Student: The target is the CATRA-Associated Small Protein domain-containing protein from Streptomyces.

Target sequence: MNDDRWARAAEDALTVLELLPDMEATPQEWARVEQLLATAVETAADRRDAEALTAAIREVKDLTGAYHGPARLPEQPPQPPGPPVLDRIPKLVQKIGRLLPGSDA

Starting nanobody, numbered sequentially: QVQLQESGGGLVQAGGSLRLSCAASGTPVSKRPTGWYRQAPGKEREFVATILKLGLTVYADSVKGRFTISRDNAKNTVYLQMNSLKPEDTAVYYCAVIDFSDGALAYWGQGTQVTVSS

Modelled complex:
């Protein structure tokens, strides 16, 4: 049922968002994360689109969970997220965690 | 069975403070989003604050900087510290726990009245 799939997607999304401040990724990965949060995640949350939310959050997990082992060429070191990502988290949590069934309907 | 009991409400003058408590049984507040909502007469119930599974806190814009949510996992209790209270904060305050395994159903307490006089 849509409610069950939304509930599962929302719980996973909230968990991922909750962990982001403690994660490290390259600056390029954080730029992509910010883009995903500002577009795909926010839109899926607005529409309560469980499939779209799941797909967007999977990409965020992949970017922040990527292995950053040694490279032959210098690469920028992983770092914590900056304000563009951090500032979006509370708003998305509120949007995804509208925790009353039917509160928007 | 999940049960939530709010306490700490009352009458307070504007500028004053209150601390609300939500004692939970039948579910660990450490493992589920737990939050506070409020409802003034004639209005829809509105979000106030939540604390998530790993400790992230989120607040409605109208209370940010004045209210603080916290929890004590050993007592299975969530708190809302309300400072700088305004008459607009007058409402029945409800504690809620969200169970995502049951379609994101909320379990609610019975509410505690907060009245802020000018």
């Amino acid at each position: 049922m849509n409610d069950d799939r939304w509930a599962r997607a929302a719980e996973d999304a909230l968990t991922v968002l909750e962990l982001l401040p403690d994660m490290e990724a390259t600056p390029q990965e954080w730029a992509r994360v910010e883009q995903l949060l500002a577009t795909a995640v926010e839109t899926a949350a607005d529409r309560r689109d469980a499939e779209a939310l799941t797909a967007a959050i999977r990409e965020v997990k992949d970017l922040t969970g990527a292995y950053h082992g040694p490279a032959r060429l210098p690469e920028q070191p992983p770092q914590p997220p900056g304000p563009p990502v951090l500032d979006r988290i509370p708003k998305l949590v509120q949007k995804i965690g509208r925790l009353l069934p039917g509160s928007d309907a | 069975q999940v049960q939530l009991q709010e306490s700490g409400g009352g009458l307070v003058q504007a500028g004053g403070s209150l601390r609300l408590s939500c004692a939970a049984s039948g579910t660990p507040v450490s493992k589920r989003p737990t939050g506070w909502y409020r409802q003034a007469p004639g209005k829809e119930r509105e979000f106030v604050a939540t604390i998530l599974k790993l400790g992230l806190t989120v607040y409605a814009d109208s209370v940010k900087g004045r209210f603080t949510i916290s929890r004590d996992n050993a007592k299975n209790t969530v708190y809302l510290q309300m400072n700088s209270l305004k008459p607009e904060d007058t409402a029945v305050y409800y504690c809620a726990v969200i169970d995502f395994s049951d379609g994101a159903l909320a379990y609610w307490g019975q509410g505690t009245q907060v009245t802020v006089s000018s």

All structures and binding outcomes here are computed rather than measured.

What is the predicted consequence of swapping F to D at position 100?

Tutor: Probably far weaker engagement. The binder's F100, in CDR3, lies against A7, A10, E11 and L14 on a target helix. With aspartate, the model finds no reliable binding pose. A small, charged side chain likely cannot replace the ring's nonpolar surface, and E11 may repel it.

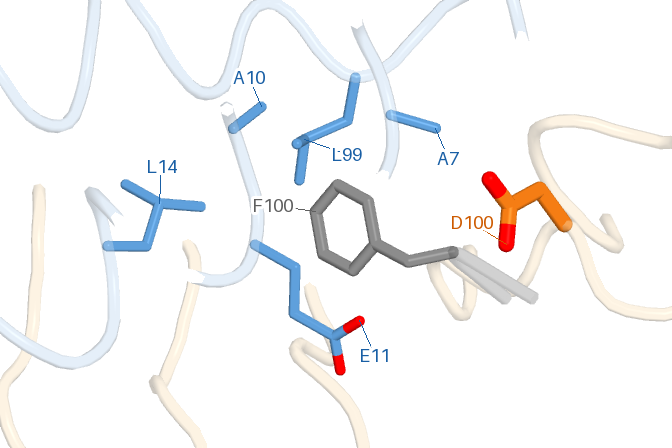
F to D at position 100, overlaid on the template's pose near target A7, A10, E11 and L14, with the old side chain gray, the new one orange and target residues blue. These views use one predicted model apiece and draw its polar contacts as dashes; the text counts only contacts that most of the models share.

Student: Would L to K at position 56 hurt how this binder sticks?

Tutor: Yes, it's predicted to hurt badly. L56, in CDR2, rests against the target's E18 and makes a backbone hydrogen bond to it. Lysine might seem a natural partner for glutamate, yet no convincing complex emerges. Leucine's fit against the carbon portion of E18 may matter more than opposite charge.

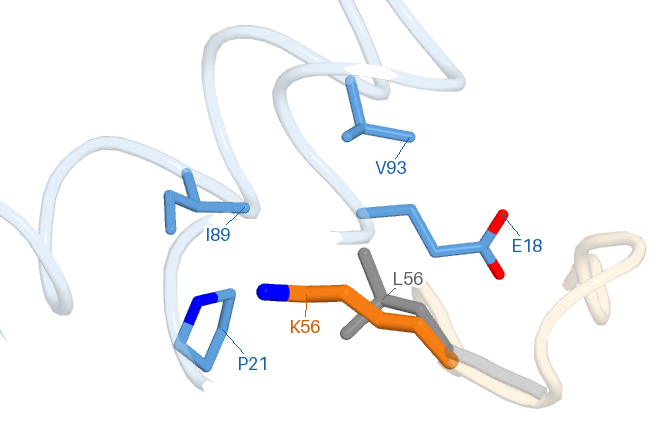
L to K at position 56, overlaid on the template's pose near target E18, P21, I89 and V93.

Student: What is the expected outcome of L to R at position 105, relative to the template?

Tutor: Likely improved. This CDR3 leucine only grazes the target's P101, and arginine makes no lasting contact, so the contacts don't explain the gain. The variant becomes the template.

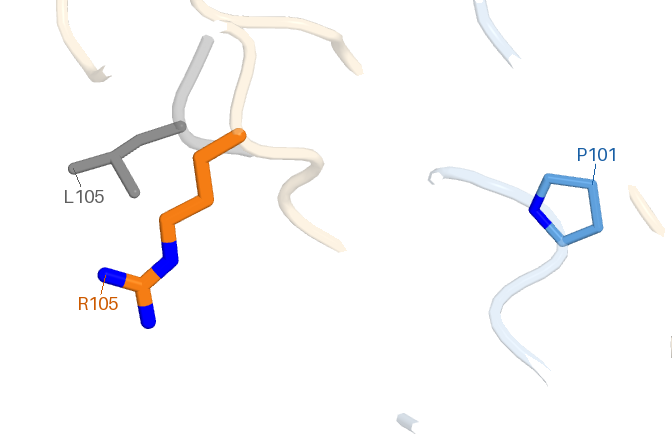
L to R at position 105, with target P101.

Student: With L to K at position 52 and L to I at position 56, is the binder stronger or weaker?

Tutor: Much weaker, by prediction. In CDR2, L52 sits against the target's E18 and V93, while L56 also holds E18. The variant has no trustworthy pose. Lysine may put charge in a snug spot, and isoleucine branches closer to the backbone than leucine, but this trial cannot separate their effects.

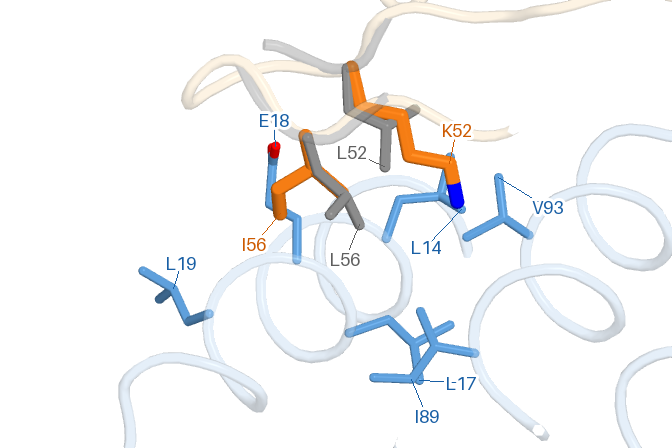
L to K at position 52 and L to I at position 56, overlaid on the template's pose near target L14, E18 and V93.

Student: Is binding worse or better with A to E at position 104?

Tutor: Worse, in the model. The binder's A104, in CDR3, nestles against the target's A7. Glutamate gives that up and merely brushes the target's R48. A fleeting approach to an opposite charge apparently doesn't repay the lost nonpolar contact.

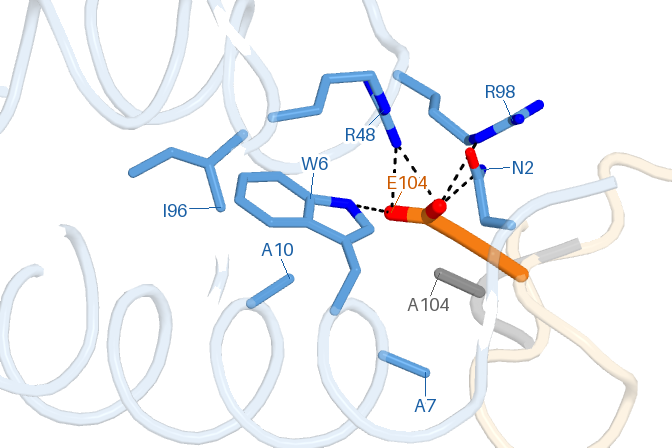
A to E at position 104, with target W6, A7, A10 and R48.

Student: Predict the consequence of L to Q at position 54 together with F to T at position 100.

Tutor: Probably far weaker engagement. L54, in CDR2, leans on the target's E18 and L19, with a backbone hydrogen bond to E18, while F100 covers the patch from A7 to L14. With both swapped, no dependable pose remains. Each replacement is more polar, so either or both could be responsible.

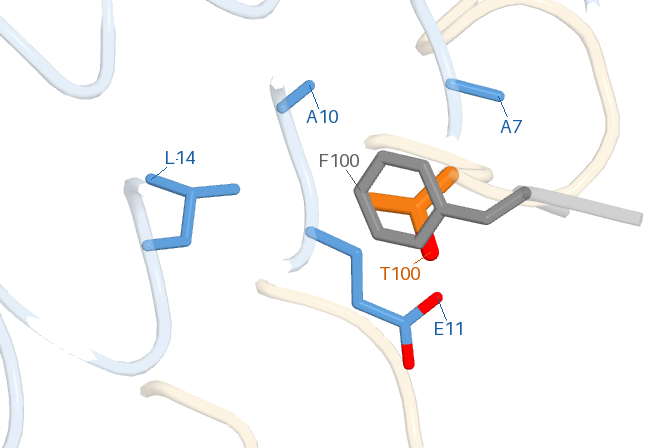
F to T at position 100, with target A7, A10, E11 and L14.

Student: Would L to D at position 52 hurt binding?

Tutor: Yes, severely, according to the prediction. Leucine spans the target's E18 and V93, whereas the aspartate variant finds no settled placement. It would put a negative charge beside E18 and offer V93 little nonpolar surface. Since the lysine-containing pair also fares poorly, I infer that this site favors an uncharged, hydrophobic side chain.

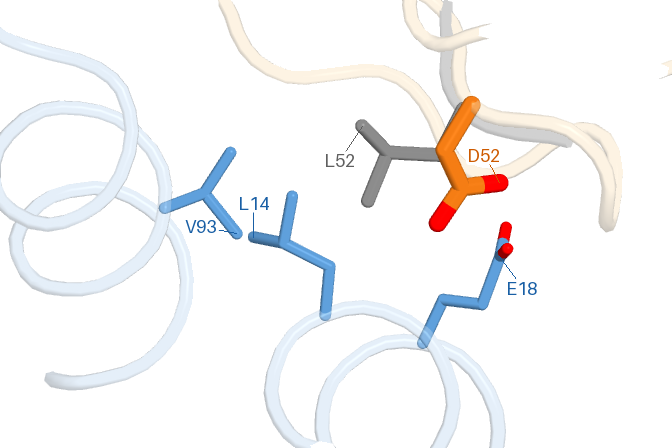
L to D at position 52, overlaid on the template's pose near target L14, E18 and V93.

Student: Report the expected outcome of V to Y at position 58.

Tutor: Likely impaired relative to the template. V58, in CDR2, touches P90 and V93 on another target helix. Tyrosine keeps P90 and reaches I89 but loses V93. The ring may be too large to sit where the compact valine does.

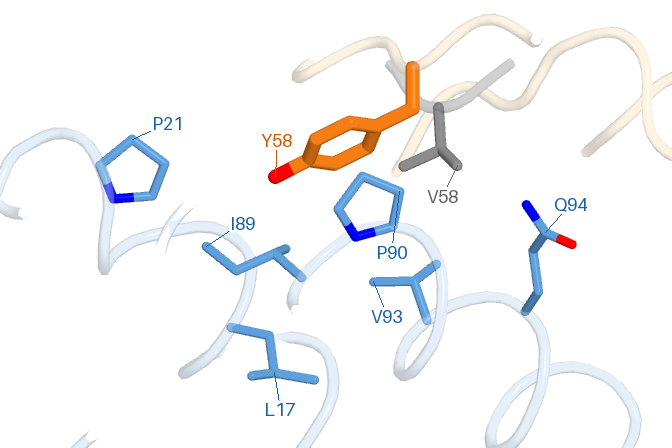
V to Y at position 58, with target I89, P90, V93 and Q94.

Student: Does T to K at position 50 make a stronger or weaker binder?

Tutor: A far weaker one, as modelled. T50, in CDR2, has only glancing contact with the target's V93, yet lysine leaves the complex without a credible pose. A lightly touching residue can still have little room around it, and a long, charged chain may not fit here.

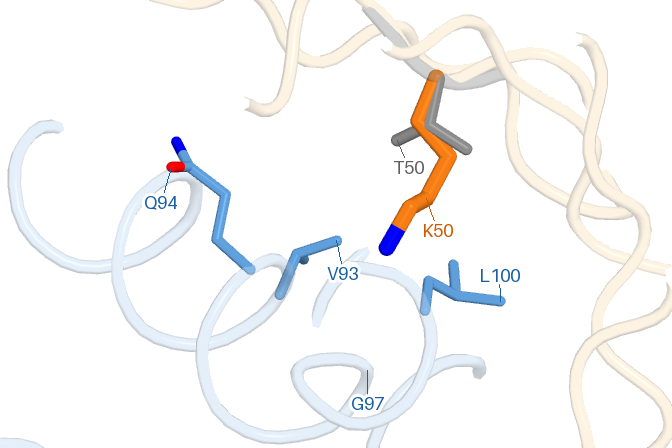
T to K at position 50, overlaid on the template's pose near target V93, Q94, G97 and L100.

Student: Is binding worse or better with L to Y at position 54?

Tutor: Much worse, the prediction says. Leucine fits against the target's E18 and L19 while its backbone bonds to E18. With tyrosine, the model cannot place the binder with confidence. As the glutamine-containing pair also does badly, this spot may need both leucine's size and its nonpolar character.

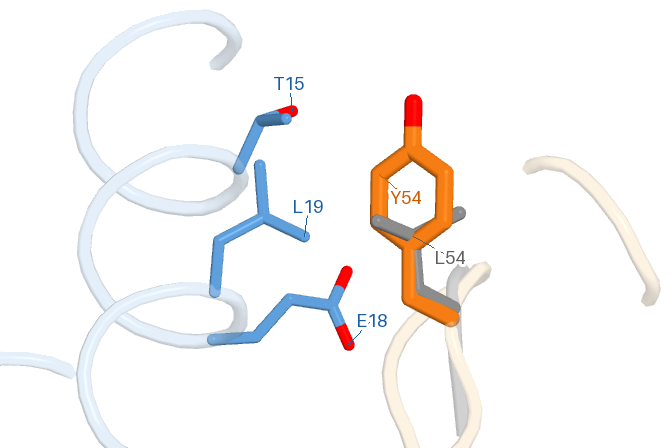
L to Y at position 54, overlaid on the template's pose near target T15, E18 and L19.

Student: What should L to N at position 56 do to target engagement?

Tutor: Probably weaken it greatly. Leucine's packing and backbone bond at the target's E18 give way to an uncertain pose. Asparagine has the same backbone groups and roughly similar size, which suggests that the nonpolar side chain helps hold the loop where that bond can form.

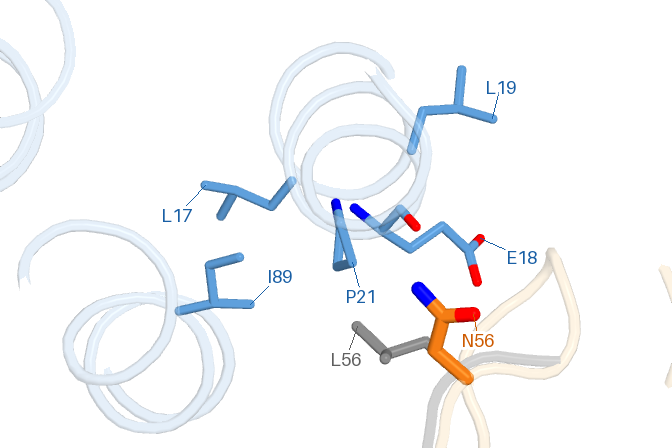
L to N at position 56, overlaid on the template's pose near target L17, E18, L19 and I89.

Student: Would L to K at position 56 hurt now that the template carries R105?

Tutor: Yes, it's again predicted to hurt badly. Leucine still anchors on the target's E18, and lysine still yields no reliable pose. The CDR3 swap apparently cannot make up for disturbing this part of CDR2.

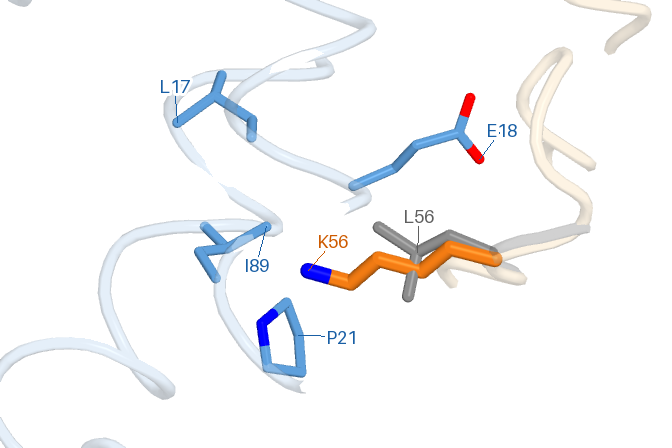
L to K at position 56, overlaid on the template's pose near target L17, E18, P21 and I89.

Student: What outcome is expected for L to R at position 56?

Tutor: Likely much impaired relative to the template. Arginine could in principle form a salt bridge with the target's E18, but no well-defined complex replaces leucine's contacts there. Taken with lysine and asparagine, this points to a need for nonpolar packing, even beside an acidic residue.

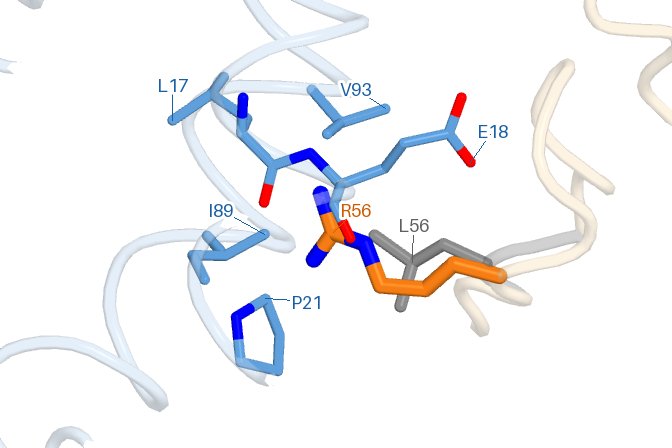
L to R at position 56, overlaid on the template's pose near target L17, E18, I89 and V93.

Student: Is the variant with P to M at position 33 stronger or weaker?

Tutor: Stronger, by prediction. P33, in CDR1, only skims the target's L14, whereas methionine settles against its G97. Glycine has no side chain, so the longer, flexible methionine may fill the space over it. This swap joins R105 in the template.

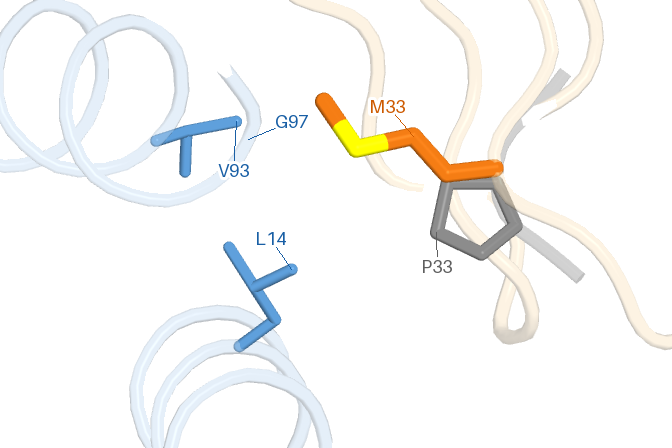
P to M at position 33, with target L14, V93 and G97.

Student: Is binding worse or better with K to S at position 31 and A to I at position 104?

Tutor: Better, in the model. Position 31, in CDR1, makes no persistent contact either way. At position 104, isoleucine keeps alanine's contact with the target's A7 and adds W6, a plausible partner for a larger hydrophobic group.

The interface also shifts elsewhere. The binder's G103 gains a backbone hydrogen bond to the target's D4, though its D102 now sits near that same negative charge. M33 leaves the target's G97, and F100 leaves A7 and A10. Neither swap is tested alone, so the credit stays with the pair, and both enter the template.

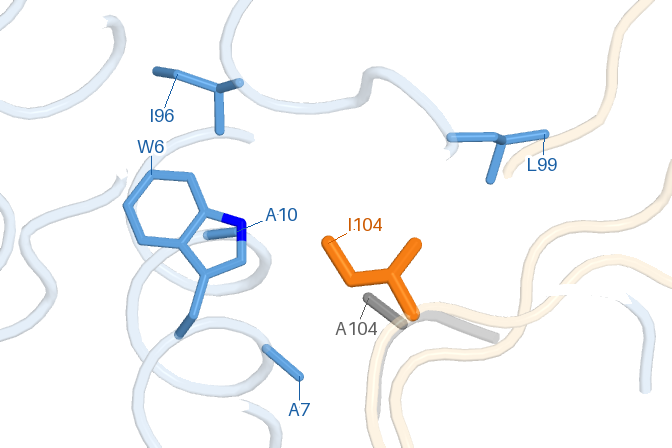
A to I at position 104, with target W6, A7, A10 and L99.

Student: Predict the consequence of Y to Q at position 59 with F to Y at position 100.

Tutor: Probably weaker engagement. Y59, in CDR2, makes a backbone hydrogen bond to the target's Q94, which glutamine hardly reaches. Y100 keeps phenylalanine's contacts with the target's E11 and L14, but the binder's G103 loses its bond to D4. Either lost bond could contribute, and the swaps can't be judged separately.

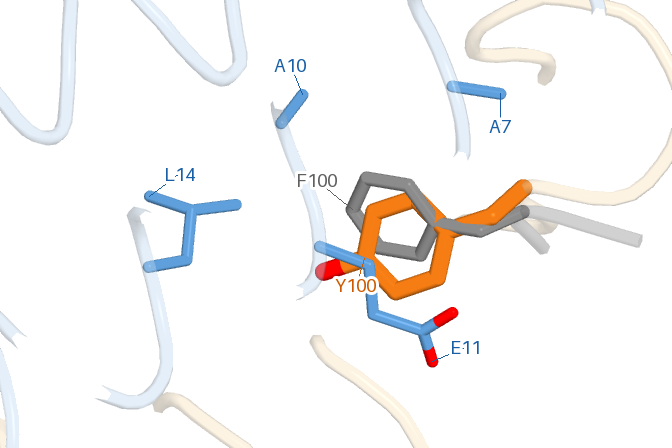
F to Y at position 100, with target A7, A10, E11 and L14.

Student: Would F to Y at position 100 with Y to S at position 107 hurt binding?

Tutor: Yes, it's predicted to hurt a great deal. The binder's Y107, in CDR3, lies against the target's A105, a contact the small serine doesn't maintain. Y100 again touches E11 and L14, and the G103 bond to the target's D4 again disappears. Tyrosine's added hydroxyl might nudge the loop in both trials, but that swap is never isolated.

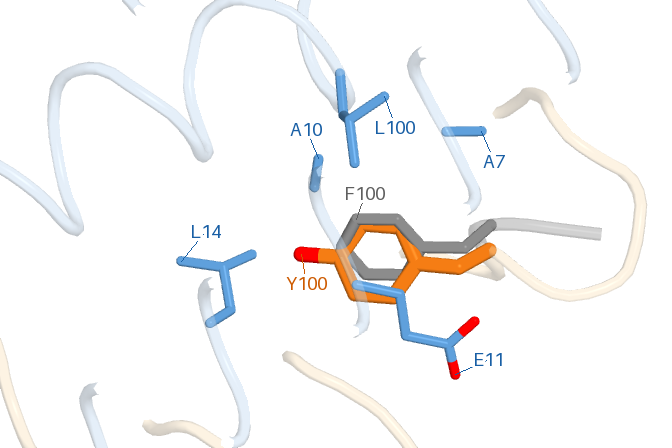
F to Y at position 100, with target A7, A10, E11 and L14.

Student: Report the expected outcome of K to R at position 53.

Tutor: Likely comparable to the template. K53, in CDR2, forms a salt bridge with the target's E11. Arginine instead hydrogen-bonds to T15 and makes a backbone hydrogen bond to E18. The exchange seems roughly even, and lysine stays.

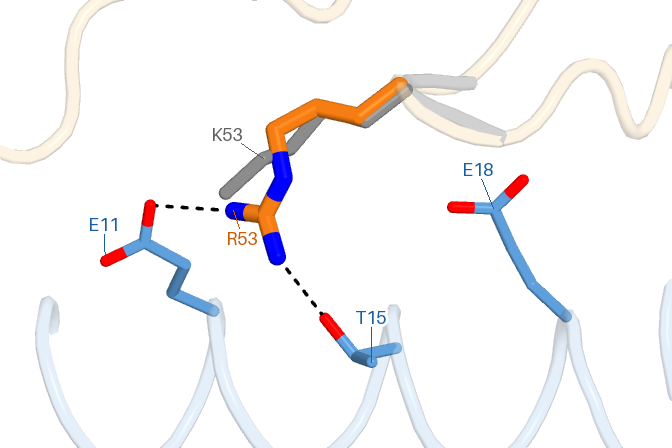
K to R at position 53, with target E11, T15 and E18.

Student: Which design is best overall?

Tutor: The one with S31, M33, I104 and R105. It has a confidently modelled interface and is predicted to bind far better than the starting nanobody.

Final sequence: QVQLQESGGGLVQAGGSLRLSCAASGTPVSSRMTGWYRQAPGKEREFVATILKLGLTVYADSVKGRFTISRDNAKNTVYLQMNSLKPEDTAVYYCAVIDFSDGIRAYWGQGTQVTVSS

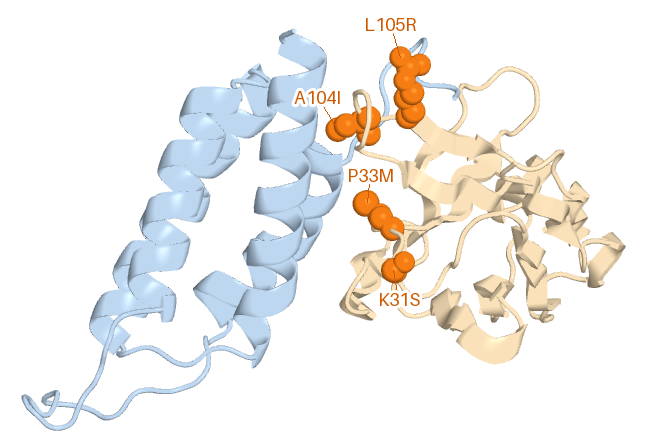
The whole final complex, with the target pale blue, the binder pale orange and side chains that differ from the start as orange spheres.

Student: What does this target want from a binder?

Tutor: The predictions favor a CDR2 that surrounds the target's E18 with leucines at positions 52, 54 and 56, and bonds to it through the backbone of positions 54 to 56. They favor a small residue at position 50 and a compact valine at position 58, by the target's V93. Position 53 accepts lysine or arginine, and Y59's backbone bonds to the target's Q94.

In CDR3, they favor phenylalanine at position 100 against the target's E11 and L14, and a nonpolar residue at position 104, where isoleucine reaches W6 and A7. The binder's Y37, I98, A106 and W108 gather around the target's L99, with Y107 on its A105, though most of these go untested. M33 and R105 each help in the model, but the contacts only partly show why.

The predictions disfavor charge at positions 50, 52 and 56, acids at positions 100 and 104, asparagine at position 56, and tyrosine at positions 54 and 58. Above all, E18 appears to prefer close nonpolar packing and backbone hydrogen bonds to a positive charge in place of those leucines.